Designing a nanobody against PilT

Our target was the bacterial twitching motility protein PilT.

Target sequence: MFVKAIVGRKGSGKTPIMLDQVESLANDKDSNIVFIEYGKTVDRILPHSVRLIDITEYPVRGYGQLIAFLAGMNAKDYDISHIFIDSLLKIADDYDRDHLDEFLLSLEKFAQRADVEITISISADRQDMTEESLRFLER

Starting nanobody, numbered sequentially along its chain: QLQLVESGGGLVQAGGSMRLSCAASGFIDFSEMGWHRQAPGKQRELVAKIIFGFISYDDSVKGRFTISRDNTKNTVYLQMNSLKVEDTAVYYCAAFLVVGFKFTFYWGQGTQVTVSS

The predicted pose of the binder on its target:
Amino acid sequence: MFVKAIVGRKGSGKTPIMLDQVESLANDKDSNIVFIEYGKTVDRILPHSVRLIDITEYPVRGYGQLIAFLAGMNAKDYDISHIFIDSLLKIADDYDRDHLDEFLLSLEKFAQRADVEITISISADRQDMTEESLRFLER
Amino acid sequence: QLQLVESGGGLVQAGGSMRLSCAASGFIDFSEMGWHRQAPGKQRELVAKIIFGFISYDDSVKGRFTISRDNTKNTVYLQMNSLKVEDTAVYYCAAFLVVGFKFTFYWGQGTQVTVSS
């Protein structure tokens, strides 16, 4: 699978886990990493090679426009190897579980076609997620 | 530059059906495509949008209208059933496209749909 999710309640350490993965990947000279945040919430210094994007600076709302944003970014820069998306539900502003399932399936199709690995964070209790969404969970 | 050309509009009796088509000049696989409409004296409003399998409808058309796409033909469709006089409007095809960090909506020229009682 090209898409993986880190799930947990707010404050459960999802962002530090993602940032640790970013720092590890940045040691690989073949990696081209984009990290998408909701607001300027990253408070550590990232390697210079990592592109940090605050999605709130762009008119992106909802799952559909987020996919369009990723596709437009990838079309401009074919060498992107990894995309990290923090605070997915804030970006989407959509808490419908069936919409999340559809988004994850669509994001996987995009990621496979673009040959990009995507890691997302979801602020949720695991018991509130569907079985389809839990298939994307990374342990 | 993406160009969008609508077709299929015209006059139809209330309760009837009509299918609108939107031909795009390039790949639309990863674009958010949509239909909007503007009735006389009103603001343009979203009718339906689609990206991959993610579809959304305005409540006033849910159950009556169906948006679909054929990526091999770069074409988006709007099937309109059980048409009402209130559906009378100019219908516009739209694409939300991002290239780099530039955000652009591309619009077609519009096609008139008139529903008579």
């Amino acid at each position: 699978m090209f898409v993986k999710a880190i799930v947990g309640r707010k404050g459960s350490g999802k962002t530090p886990i993602m940032l640790d993965q970013v720092e590890s990947l940045a040691n690989d000279k073949d990696s081209n990493i984009v990290f998408i945040e909701y607001g300027k919430t990253v408070d550590r210094i990232l390697p210079h090679s990592v592109r940090l994007i605050d999605i709130t600076e762009y008119p992106v709302r909802g799952y559909g426009q987020l996919i369009a944003f990723l596709a437009g970014m990838n079309a401009k820069d074919y060498d992107i190897s990894h995309i990290f998306i923090d605070s997915l539900l804030k970006i989407a502003d959509d808490y419908d579980r069936d919409h999340l399932d559809e988004f994850l399936l669509s994001l996987e199709k995009f990621a496979q076609r673009a040959d990009v690995e995507i890691t997302i964070s979801i602020s949720a209790d695991r018991q509130d997620m569907t079985e389809e969404s839990l298939r994307f969970l990374e342990r | 530059q993406l160009q969008l050309v609508e077709s299929g509009g015209g006059l139809v009796q209330a309760g009837g059906s009509m299918r609108l088509s939107c031909a795009a000049s390039g790949f639309i696989d990863f674009s958010e495509m949509g239909w909007h409409r503007q009735a006389p004296g009103k603001q343009r409003e979203l009718v339906a949008k689609i990206i991959f399998g993610f579809i959304s409808y305005d409540d006033s058309v849910k159950g009556r209208f169906t948006i679909s796409r054929d990526n091999t033909k770069n074409t988006v469709y709007l099937q309109m059933n059980s048409l009402k006089v209130e559906d009378t409007a100019v219908y516009y095809c739209a694409a939300f496209l991002v290239v780099g960090f530039k955000f652009t909506f591309y619009w077609g020229q519009g096609t008139q749909v008139t529903v008579s009682s």

Every structure described here, and every gain or loss in binding, was computed rather than measured.

The first trial changed the binder's phenylalanine 30 to tyrosine, glycine 53 to valine and valine 99 to isoleucine. The verdict was improved predicted binding, and all three were carried forward. Tyr30 still lay against the target's Ala71 and Phe110, while Val53 and Ile99 settled against its Glu102 and Lys76, respectively. The added bulk may have buried more surface, although some neighbouring contacts were lost.

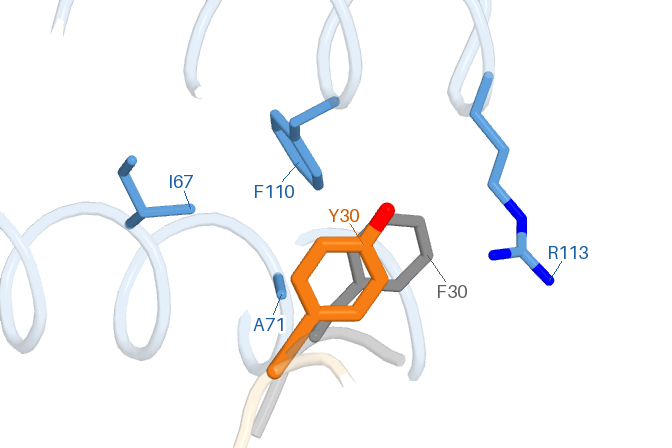
Phenylalanine 30 (gray) to tyrosine (orange), with target residues Ile67, Ala71, Phe110 and Arg113 in blue. Each close-up shows one of several predicted models, with close polar atoms joined by dashes; the description keeps to bonds found in a majority of the models.

Next came tyrosine 30 to histidine, valine 53 to tyrosine and phenylalanine 96 to asparagine. This variant was dropped, with far weaker binding predicted. The original side chains had touched the target's Ala71, Phe110, Glu102 and Gln65. With all three binding loops altered and no reliable placement of the variant, the cause remained unclear.

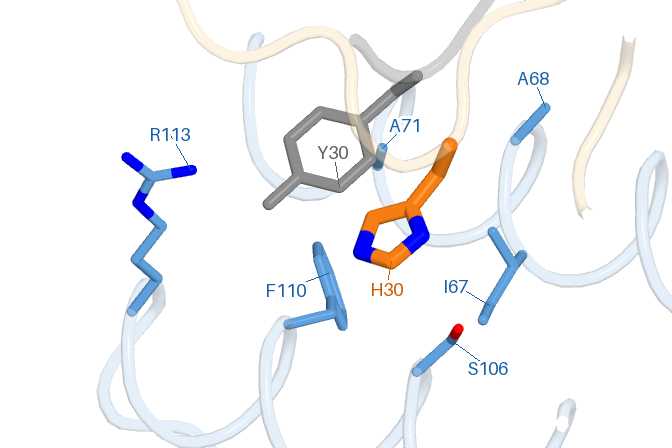
Tyrosine 30 to histidine, near the target's Ala71 and Phe110.

The third trial took phenylalanine 27 to tyrosine and glycine 100 to arginine. The prediction was a probably worse binder, and it was set aside. Phe27 had only grazed the target's Arg113, but Gly100, in CDR3, had formed a backbone-to-backbone hydrogen bond with its Gly72. Arginine may have disturbed that close approach, though no dependable structure showed this.

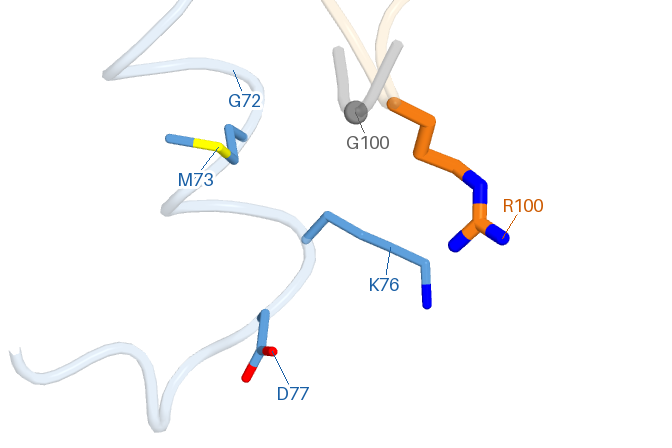
Glycine 100 to arginine, near the target's Gly72 and Lys76.

Applied to the best design so far, tyrosine 30 to serine, phenylalanine 52 to tryptophan and valine 98 to methionine strongly disfavored predicted binding. The old residues had covered a largely nonpolar stretch of target helix from Ile67 to Gly72. Reshaping that cover plausibly spoiled the fit, but the new complex was too uncertain to interpret.

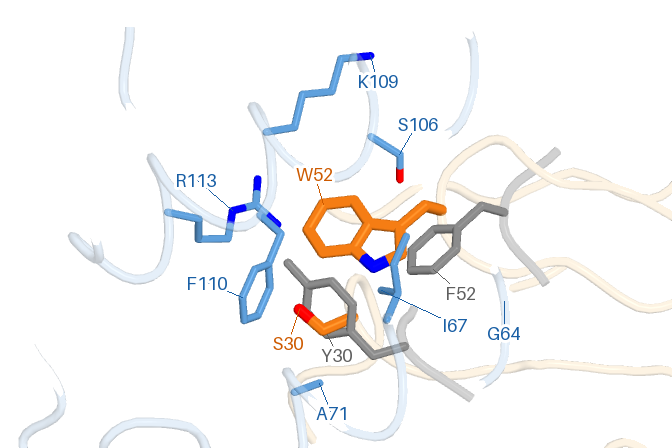
Phenylalanine 52 to tryptophan and tyrosine 30 to serine, near the target's Ile67, Ala71 and Phe110.

A CDR2 variant, isoleucine 51 to leucine with phenylalanine 52 to methionine, showed reduced binding in the prediction. Leu51 kept the target's Gly64 and added Ile67, while Met52 kept Ile67 and added Ser106. The binder's Phe54 lost touch with Gly64, but the contacts offered no clear explanation for the decline.

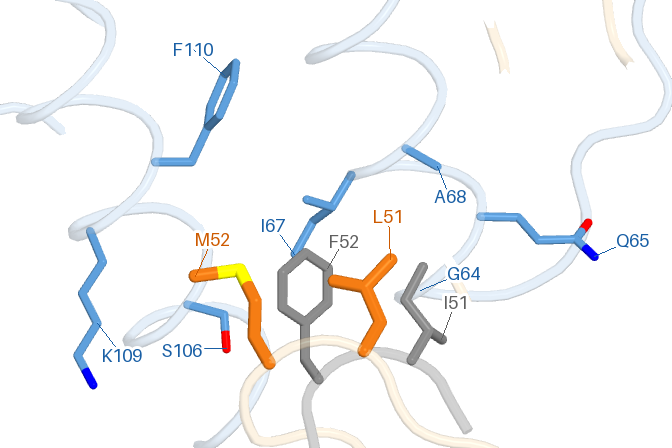
Phenylalanine 52 to methionine and isoleucine 51 to leucine, near the target's Gly64, Ile67 and Ser106.

For phenylalanine 27 to tryptophan with phenylalanine 101 to lysine, the computed verdict was greatly reduced binding. Phe101 had nestled among the target's Arg51, Ile53, Tyr58, Phe69 and Met73. The variant could not be placed with confidence, but a positive charge would probably suit that mostly hydrophobic pocket poorly.

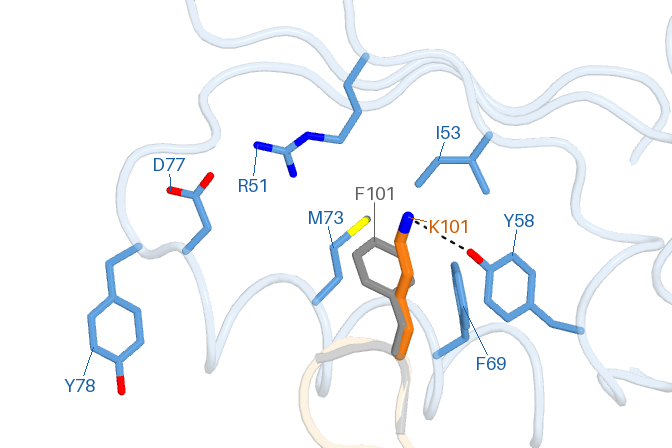
Phenylalanine 101 to lysine, near the target's Arg51, Tyr58 and Phe69.

The seventh trial combined serine 31 to alanine, isoleucine 51 to leucine and valine 53 to serine. It was discarded as a much weaker predicted binder. Ser31 had made no consistent contact, whereas Ile51 and Val53 had rested on the target's Gly64 and Glu102. No trustworthy complex emerged, and although Leu51 had now appeared in two setbacks, it was never tested alone.

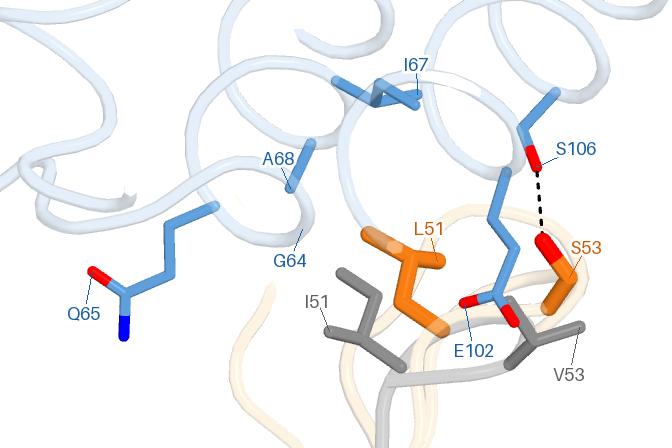
Isoleucine 51 to leucine and valine 53 to serine, near the target's Gly64 and Glu102.

Then came tyrosine 30 back to phenylalanine, with phenylalanine 103 to leucine. The calculation marked this as probably a worse binder. Phe30 kept the tyrosine's partners and added the target's Arg113. However, where the binder's Phe103 had spanned the target's Tyr58, Pro59, Val60 and Phe69, leucine reached only Pro59. Gly100 also lost its hydrogen bond, suggesting that CDR3 had loosened.

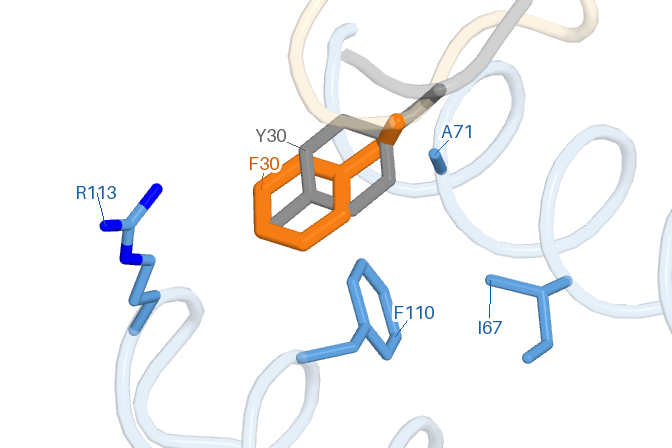
Tyrosine 30 to phenylalanine, near the target's Ala71, Phe110 and Arg113.

Made on the best design so far, isoleucine 51 to glycine and phenylalanine 103 to methionine were predicted to disfavor binding. Methionine retained the ring's partners, while Gly51 gave up the contact with the target's Gly64. Either the missing side chain or the exchange of a flat ring for a flexible chain could have been responsible.

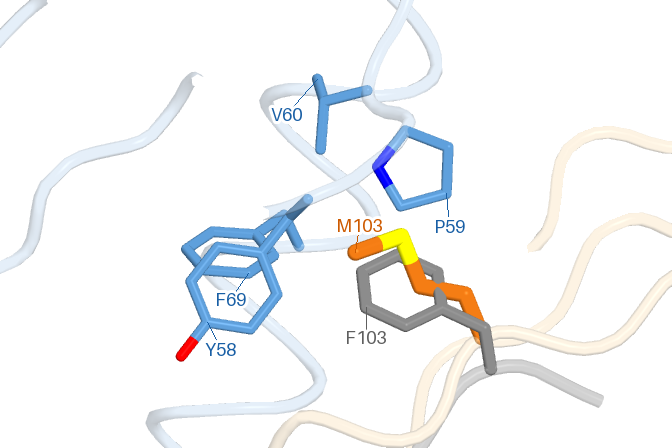
Phenylalanine 103 to methionine, near the target's Tyr58, Pro59, Val60 and Phe69.

The tenth trial, phenylalanine 52 to leucine with serine 56 to aspartate, showed improved predicted binding and became the best design so far. Leu52 held the target's Ile67 as the ring had, and the binder's Tyr30 now reached Ile67 too. Position 56 made no lasting contact before or after. Perhaps the smaller leucine left room for Tyr30, though a contribution from aspartate could not be excluded.

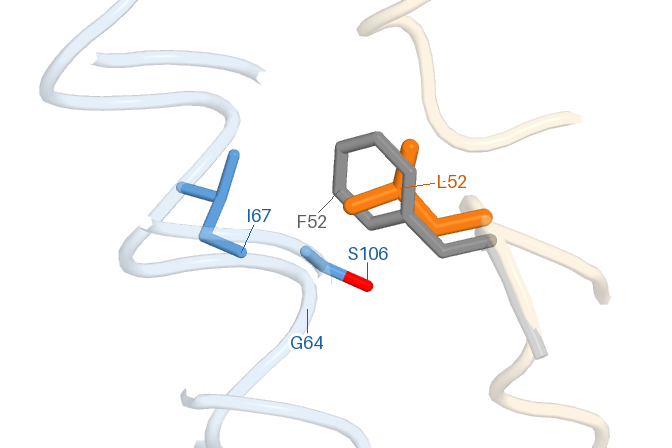
Phenylalanine 52 to leucine, near the target's Gly64, Ile67 and Ser106.

The verdict on aspartate 29 to asparagine with phenylalanine 101 to serine was sharply reduced predicted binding. Neutral Asn29 lost the salt bridge from CDR1 to the target's Arg113. Small, polar Ser101 merely brushed the target's Tyr58, vacating the pocket that the ring had occupied. Both losses probably mattered.

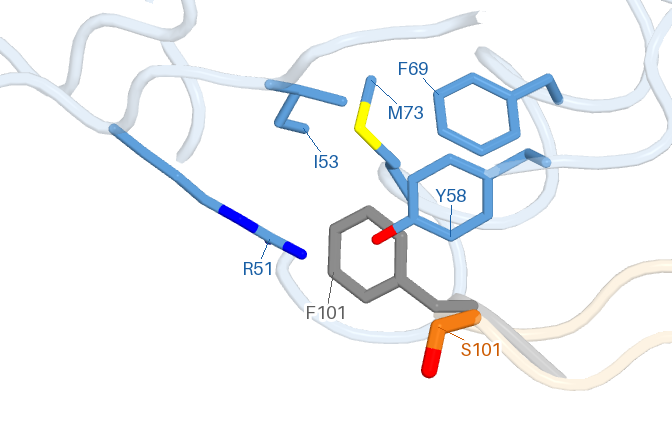
Phenylalanine 101 to serine, near the target's Tyr58, Phe69 and Met73.

The twelfth trial changed aspartate 29 to methionine, valine 53 to threonine and glycine 100 to glutamine. It was dropped, being expected to bind far worse. Met29 lay against the target's Arg113 without pairing with its charge, and Thr53 only skimmed its Glu102 and Ser106. Gln100 reached the target's Lys76 but lost the backbone hydrogen bond. Simple contact seemed a poor replacement for specific polar interactions.

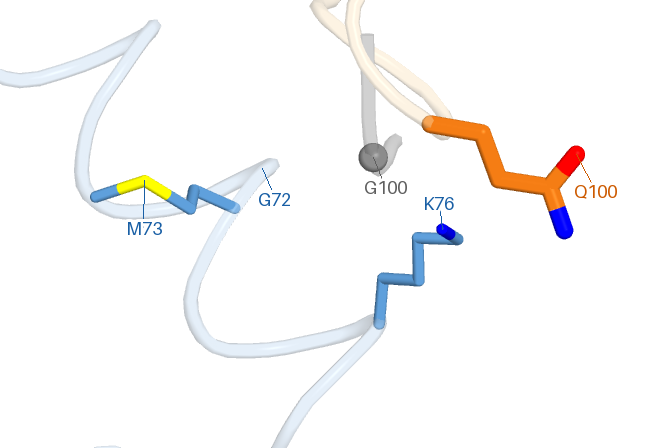
Glycine 100 to glutamine, near the target's Gly72, Met73 and Lys76.

Tyrosine 30 to histidine with valine 98 to leucine came out of the calculation as probably a much worse binder. Tyr30 had covered the target's Ile67, Ala71 and Phe110 and hydrogen-bonded to Arg113, while Val98 had fitted against its Ala68, Phe69 and Gly72. Histidine may have been too polar, or leucine too large, but there was no reliable structure to check.

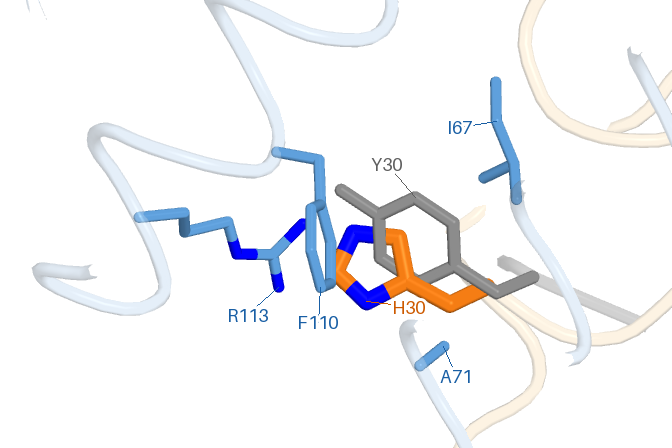
Tyrosine 30 to histidine, near the target's Ile67, Phe110 and Arg113.

Introduced into the best design so far, isoleucine 99 to asparagine and glycine 100 to isoleucine heavily disfavored modelled binding. Position 99 stayed at the fringe of the interface. Ile100 lost the backbone hydrogen bond and pressed against the target's Tyr58, Phe69 and Met73, while the binder's Phe101 lost the target's Arg51 and Ile53. The new side chain apparently competed with its neighbour for the pocket.

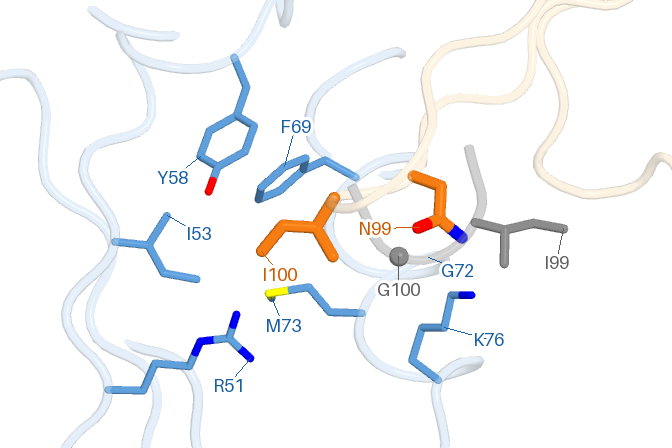
Glycine 100 to isoleucine and isoleucine 99 to asparagine, with the old binder overlaid on the new pose, near the target's Tyr58, Phe69 and Gly72.

The variant with aspartate 29 to glutamate and phenylalanine 101 to leucine showed improved predicted binding and was kept. Glu29 preserved the salt bridge to the target's Arg113. Leu101 still met the target's Tyr58, Phe69 and Met73, though no longer Arg51 or Ile53. The contacts did not explain the gain, but they suggested that this pocket needed a hydrophobic residue more than an aromatic one.

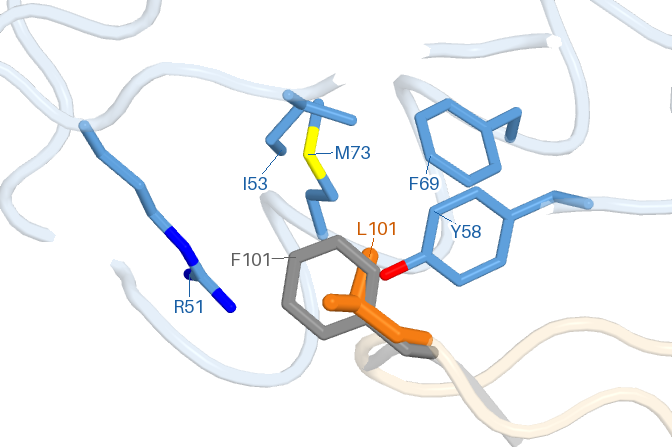
Phenylalanine 101 to leucine, near the target's Tyr58, Phe69 and Met73.

That design, carrying the substitutions from the first, tenth and fifteenth trials, was the best overall. It was predicted to bind far better than the start, with moderate confidence in its modelled interface.

Final sequence: QLQLVESGGGLVQAGGSMRLSCAASGFIEYSEMGWHRQAPGKQRELVAKIILVFIDYDDSVKGRFTISRDNTKNTVYLQMNSLKVEDTAVYYCAAFLVIGLKFTFYWGQGTQVTVSS

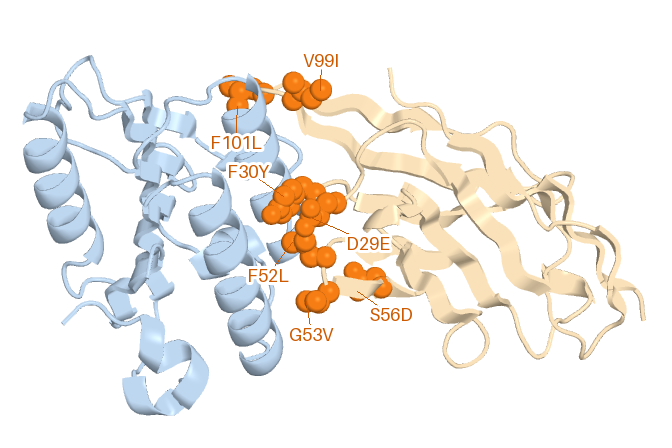
The final complex, with the target pale blue, the binder pale orange and the side chains that differ from the start as orange spheres.

So what did this target want? The predictions favored a mostly hydrophobic surface with a few polar anchors, although substitutions always came in groups, so each preference remained an inference. In CDR1, they favored an acidic residue at 29 for the target's Arg113 and tyrosine at 30 over its Ile67, Ala71 and Phe110. In CDR2, they favored branched, nonpolar Ile51, Leu52 and Val53 against the target's helices. The binder's Glu32 and Phe54 also made contacts but were never varied.

In CDR3, the predictions favored compact Val98, glycine at 100 for the backbone bond to the target's Gly72, a hydrophobic residue such as leucine at 101, and phenylalanine at 103 across the target's Tyr58 to Val60 loop. They argued against removing the charge at 29, putting small or charged polar residues at 101, replacing Tyr30 with histidine or serine, and adding a bulky side chain at 100.